Student: The target is a glyoxalase from Flavobacteriales: MTNKERPKINVSNRREVHLELEMFQNKVLRPILKMQHDIILKTFHNHIEKSSIKWTKLNQIKKIKCINDELSKNLQIKHLIIGLIVGHLNDLELDQYLRNTKEYNKRIIQMTKQRIQSTINF

The starting antibody Fv, numbered sequentially along each chain, is: VH: QVQLVESGGGVVKPGGSLRVSCVVSGFTFDEDVMHWVRQAPGKGLEWVSSIRADGKLTNYAESVKGRFTISRDNAKNSLYLQMNSLRAEDTAVYYCARIPNLGEGLRRGSPWGQGTLVTVSS VL: QAVVTQPPSVSGAPGQRVIISCTGSGSFGDEDGNVHWYQQLPGTAPKLLIYGDSYQASGVPDRFSGSKSGTSASLAITGLQAEDEADYYCQSFEGFLRVVFGGGTKLTVL

In silico complex, binder last:
Amino acid sequence: MTNKERPKINVSNRREVHLELEMFQNKVLRPILKMQHDIILKTFHNHIEKSSIKWTKLNQIKKIKCINDELSKNLQIKHLIIGLIVGHLNDLELDQYLRNTKEYNKRIIQMTKQRIQSTINF
Amino acid sequence: QVQLVESGGGVVKPGGSLRVSCVVSGFTFDEDVMHWVRQAPGKGLEWVSSIRADGKLTNYAESVKGRFTISRDNAKNSLYLQMNSLRAEDTAVYYCARIPNLGEGLRRGSPWGQGTLVTVSS
Amino acid sequence: QAVVTQPPSVSGAPGQRVIISCTGSGSFGDEDGNVHWYQQLPGTAPKLLIYGDSYQASGVPDRFSGSKSGTSASLAITGLQAEDEADYYCQSFEGFLRVVFGGGTKLTVL
């Protein structure tokens, strides 16, 4: 092995890894979230109904904050949402997902937050 | 190619009003939160206002609340800032900006315009 | 309301590494990738450099990197070059539809 670019051999050119994350998010994960829109909403609201959260007493700003906080801190709803999306990956997509699970999960949760929050009307 | 072009800056007396505009091309304007950010001569960046993609929710910096109104016309890919009761300290370059979050990634870039100068002078 | 603090200036010689800090009065929110960095060259609009704590924007050299821990975020610039002389801003989110900028850091290349 006589590659003069040894620091770059570690597979990760940071630019290429960043592009891979963005492409997977936008070409694979986002279409699945769009397809799963109704299921995501029903699942989230069922979670809220079974919780101690008084959703109907929250104003719209507090509802938006509640969505953010629950999807950031509640592992049960986070894992359920991630499962709803990951379950639609084909074999090649799943292999890619499994190589960078932490980063893809962050993006799934952020997209889910935005999707549910967009349904809050004023 | 993504472009944000601000216009409507000029010289106005204290207590006056001015409307600045931003026309956006090269991305789907109606899906993004948009922002106004200003920079007084020789000073740092100061957030002014933000508006949700549907135009139904806004927020303002305390220094401009009650005097400035952000709005958008998604059919015209345009963002507006109506500035009333202008003060000398409102003198700044006003930037139209898209500020990303992890849920969107960089699928459309994160452009800022070149700004439009508003000068409040007696 | 959150306050975000940056040193007013930093300097370094060509080829050196510099770090620009960004300190919040509280935590920078959750782990949702909410700290961004901008470069502003004299007379130009700000340009996004790092988003989501550590992700490089398109066209940004690898020598620019970002990190975040607790109440602190950092921009590291290695292999410092003359063209890196600029103002640098960190930016975070506070609550809903609210954005907070640091005061900016002037980087001087010696």

Tutor: All structures and binding outcomes here are predictions from computed complexes, not measurements.

Student: Light-chain D32 in CDR-L1 forms a salt bridge with target K113. What does D32R do?

Tutor: It is predicted to impair binding severely, and no reliable complex emerges. Arginine probably turns attraction to that lysine into repulsion.

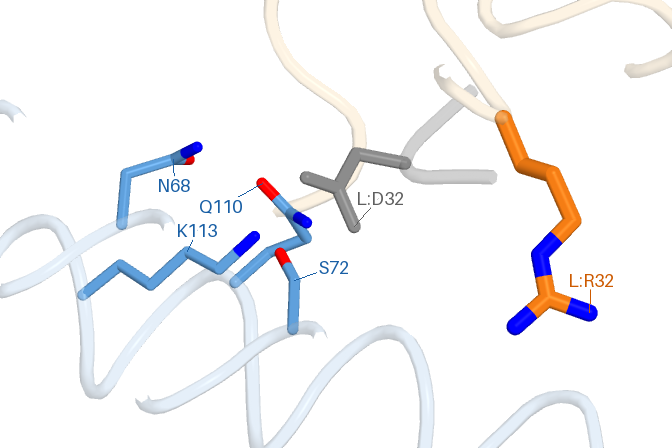
Light-chain D32R overlaid on the earlier pose near target S72, Q110 and K113, with the old side chain gray, the new orange and the target blue. Here and below, any dashes link polar atoms that lie close in one sampled model; a bond that most other predictions lack is treated as absent in the text.

Student: What about heavy-chain E104D with light-chain F96Q? E104 grazes target Q25, R30 and Q114, while F96 rests against target I64.

Tutor: Predicted affinity is higher, making this the running best. D104 hydrogen-bonds to target Q114 and, through its backbone, Q25; Q96 meets target Q117. The shorter acid may fit this polar patch better, though either mutation could be responsible.

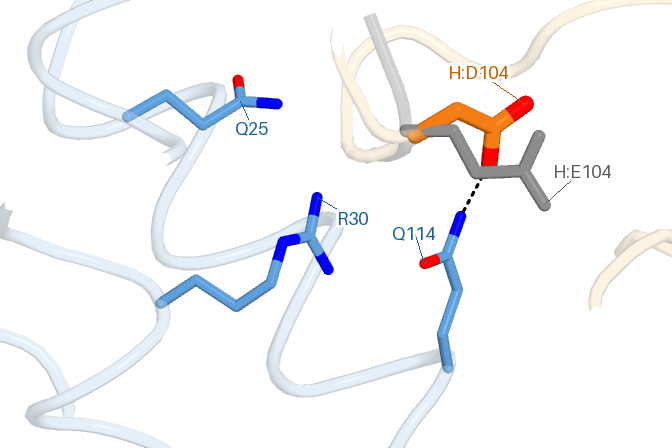
Heavy-chain E104D beside target Q25, R30 and Q114.

Student: Next come heavy-chain R108Y and light-chain G95D. R108 brushes target E22; G95 hardly reaches target I64, N68 and Q117.

Tutor: This mutant is predicted to bind far more tightly, so both mutations stay. Y108 makes no lasting contact, while D95 lies against target I64, K65 and N68. An acid plausibly suits the nearby lysine, but its contribution isn't isolated.

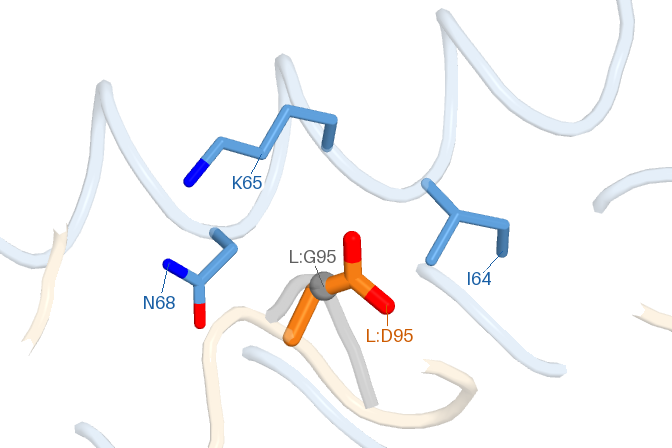
Light-chain G95D beside target I64, K65 and N68.

Student: And heavy-chain R52S with G103A? R52 hydrogen-bonds to the target backbone at Q117 and I120; G103's backbone bonds to target E22, Q25 and N26.

Tutor: Predicted binding hardly changes, and neither is kept. S52 loses hold, while A103 touches target Q110 and M111 and makes backbone bonds to Q25 and R30. Gains may offset losses.

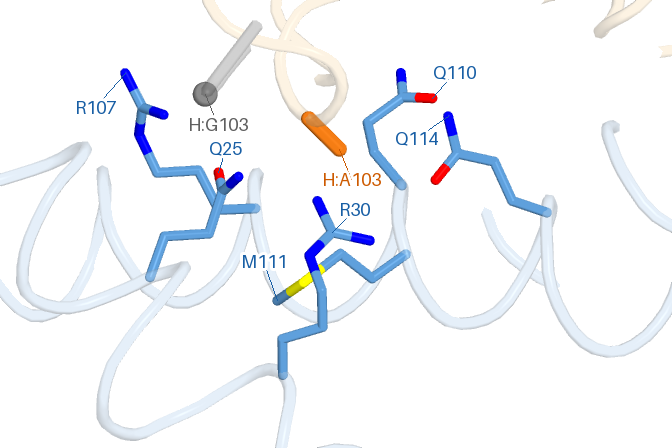
Heavy-chain G103A near target Q25, R30, Q110 and M111, with the old binder overlaid on the new pose.

Student: Heavy-chain L57 contacts target Q60, I61 and I64, and heavy-chain L106 contacts target L19 and E22. How do L57F and L106D fare?

Tutor: The pair is predicted to be harmless but no help, so the running best stands. F57 additionally reaches target I120, N121 and F122, and D106's backbone bonds to target E22. Placing an acid beside E22 might cancel any benefit from the ring.

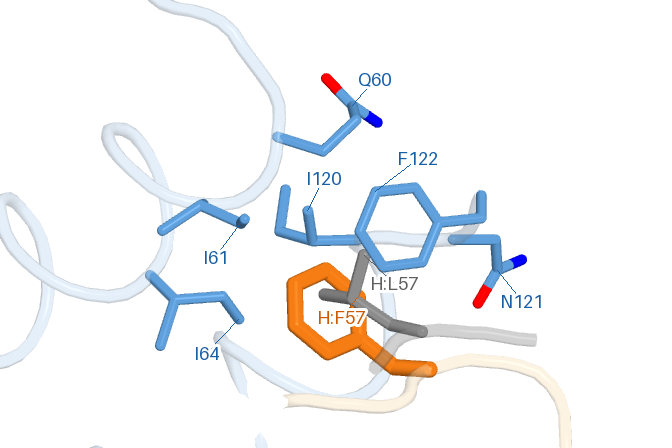
Heavy-chain L57F among target Q60, I61, I64, I120, N121 and F122.

Student: Suppose that same leucine, by target L19 and E22, changes alone, as heavy-chain L106G?

Tutor: That is predicted to improve binding and joins the running best. G106 only skims target E22, but heavy-chain N101 gains a hydrogen bond to target Q114, and heavy-chain G103 and D104 gain backbone bonds to target R30. Glycine's flexibility may let CDR-H3 settle differently.

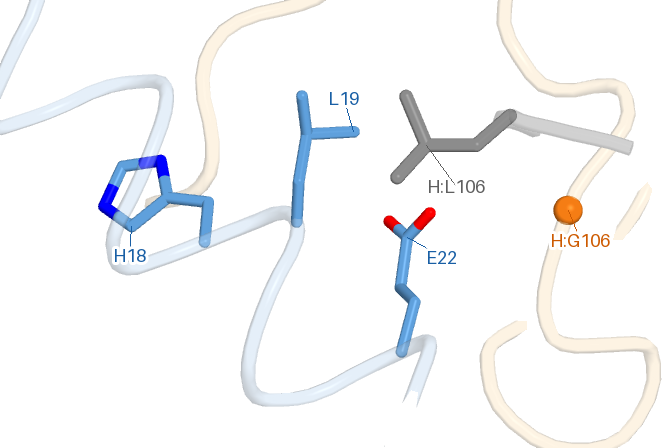
Heavy-chain L106G near target H18, L19 and E22.

Student: Now heavy-chain R52N with L102E? R52 bonds to target Q117, I120 and N121. L102 leans on target R107 and Q110, its backbone bonding to Q25.

Tutor: Predicted affinity is much lower, with no trustworthy pose. Since R52S was tolerated in an earlier pair, I suspect L102E: glutamate may replace leucine's nonpolar contact poorly, even beside an arginine.

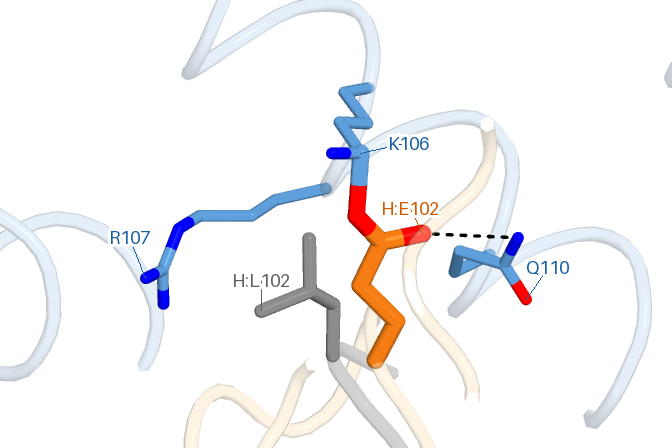
Heavy-chain L102E near target K106, R107 and Q110.

Student: What if heavy-chain L57F accompanies light-chain Y51Q? L57 touches target I61 and I64; framework residue Y51 hydrogen-bonds to target E22.

Tutor: The mutant is predicted to bind far worse. F57 keeps both isoleucines and adds target F122, whereas Q51 touches target H18 and lacks the E22 bond. That loss is the likelier cause, as L57F was tolerated before, though in another combination.

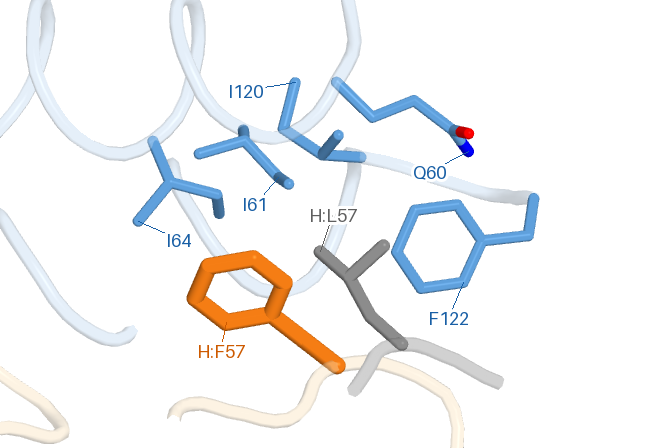
Heavy-chain L57F near target I61, I64 and F122.

Student: How about light-chain Y55W and D95Y? Y55 sits against target H18 and L21 and hydrogen-bonds to E103; D95 contacts target I64, K65 and N68.

Tutor: Predicted affinity is about the same, so neither is adopted. W55 keeps those partners and adds target R14 and V17; Y95 trades target I64 for I61. Light-chain S27 loses its bonds to target K65 and N68, perhaps offsetting the broader contact.

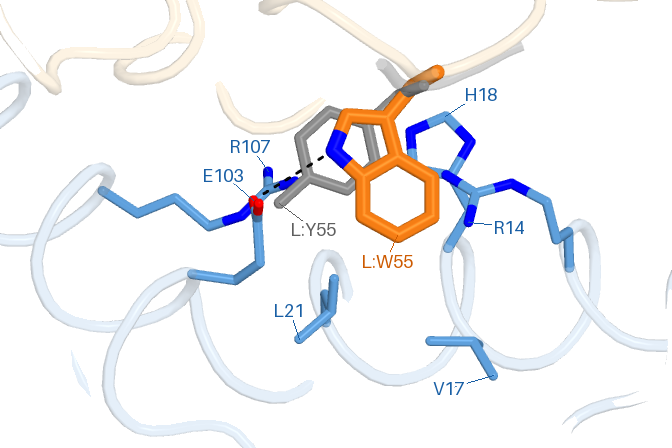
Light-chain Y55W among target R14, V17, H18, L21 and E103.

Student: Then heavy-chain L102F with light-chain L97V? L102 still lies against target R107 and Q110, while L97 scarcely meets target I61.

Tutor: Together they are predicted to be very harmful, and the binder's placement becomes uncertain. The ring may be too bulky for leucine's spot, although L97V could contribute.

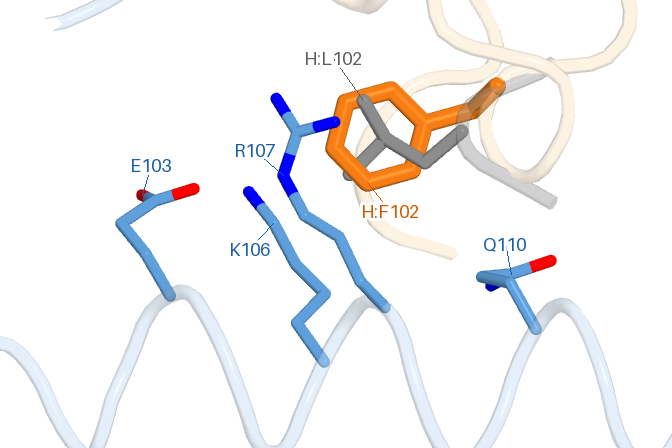
Heavy-chain L102F near target K106, R107 and Q110.

Student: And light-chain D32Y with E94D? D32 bonds to target S72 and Q110 and pairs with K113. E94 makes a salt bridge with target K65 and backbone bonds to K65 and N68.

Tutor: This mutant is predicted to bind much more weakly, without a dependable pose. Tyrosine removes one charge pair, and the shorter aspartate may strain the other.

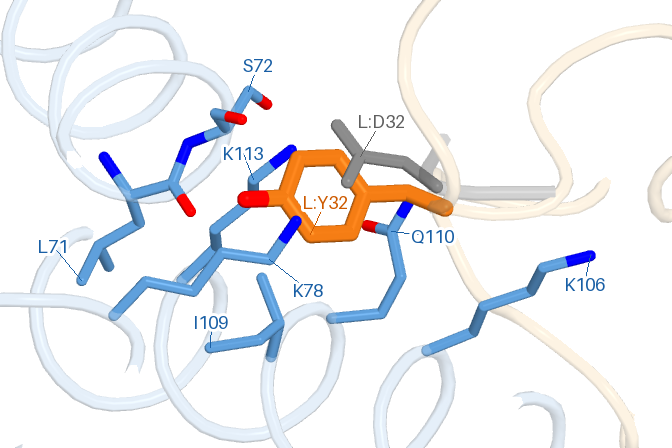
Light-chain D32Y overlaid on the earlier pose near target S72, Q110 and K113.

Student: What of heavy-chain T58I and D104S? T58 grazes target I61; D104 hydrogen-bonds to target Q114 and, by its backbone, R30.

Tutor: They are predicted to impair binding greatly. I58 finds no steady partner, and S104 loses both bonds. Serine may be a poor substitute for an acid near R30, though the effects aren't separated.

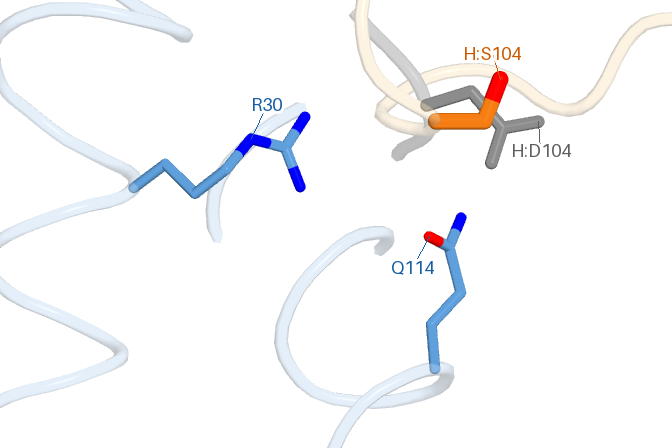
Heavy-chain D104S beside target R30 and Q114.

Student: Consider light-chain G33L and E94H. G33 brushes target K106, and E94 holds target K65 and N68.

Tutor: Predicted affinity falls sharply. L33 only skims target Q110 and K113, and H94 makes no persistent contact. Losing the K65 salt bridge is a plausible cause, but leucine might also distort CDR-L1.

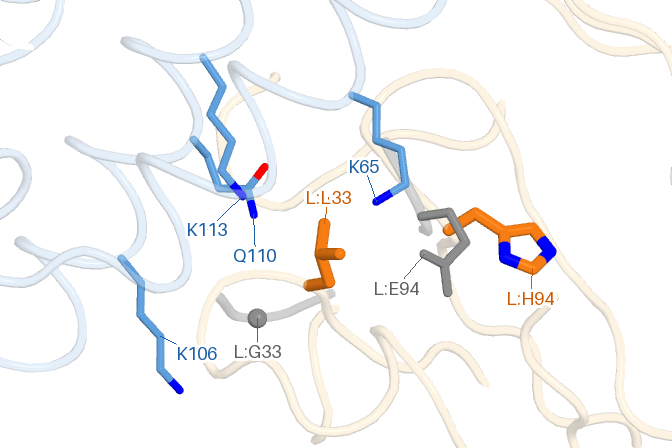
Light-chain E94H and G33L near target K65, K106, Q110 and K113.

Student: Light-chain L97 has only slight contact with target I61. What does L97I do alone?

Tutor: It is predicted to bind worse. I97 gains contact with target I64, but heavy-chain R52 and D104 lose bonds to target N121 and R30, respectively. Branching near the backbone, which the earlier valine shares, may shift the fit.

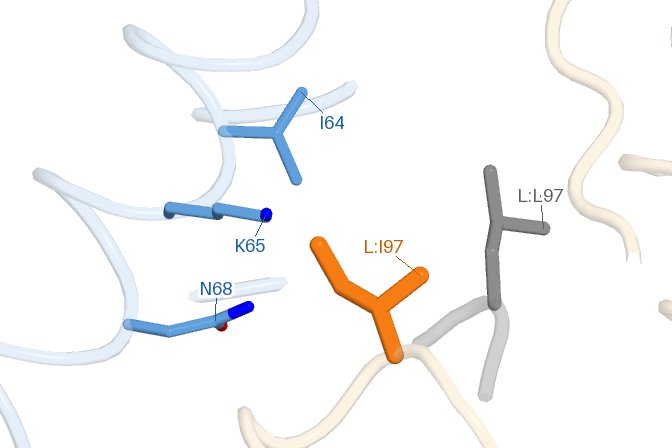
Light-chain L97I near target I64, K65 and N68, with the old binder overlaid on the new pose.

Student: Which design is best overall?

Tutor: The one carrying heavy-chain E104D, L106G and R108Y with light-chain G95D and F96Q, predicted to bind far better than the start: VH: QVQLVESGGGVVKPGGSLRVSCVVSGFTFDEDVMHWVRQAPGKGLEWVSSIRADGKLTNYAESVKGRFTISRDNAKNSLYLQMNSLRAEDTAVYYCARIPNLGDGGRYGSPWGQGTLVTVSS VL: QAVVTQPPSVSGAPGQRVIISCTGSGSFGDEDGNVHWYQQLPGTAPKLLIYGDSYQASGVPDRFSGSKSGTSASLAITGLQAEDEADYYCQSFEDQLRVVFGGGTKLTVL

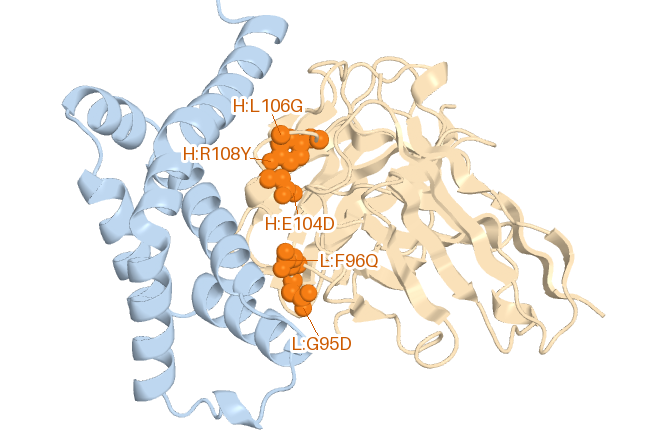
The final complex, with the target pale blue, the binder pale orange and the changed side chains as orange spheres.

Student: So what does this target want?

Tutor: The predictions favor acids facing its lysines: light-chain D32 at target K113 and light-chain E94 at target K65. They favor aromatic hydrogen-bond donors at light-chain 51 and 55, facing target E22 and E103, and a nonpolar side chain at heavy-chain 57 against target I61 and I64. In CDR-H3, they favor leucine at 102 against target R107 and Q110, aspartate at 104 by target R30 and Q114, and glycine at 106.

Avoid reversing the charge at light-chain 32, putting isoleucine at light-chain 97 and, less certainly, placing an acid or ring at heavy-chain 102. Most mutations came in pairs, so individual preferences are tentative, and extra contact alone does not guarantee higher predicted affinity.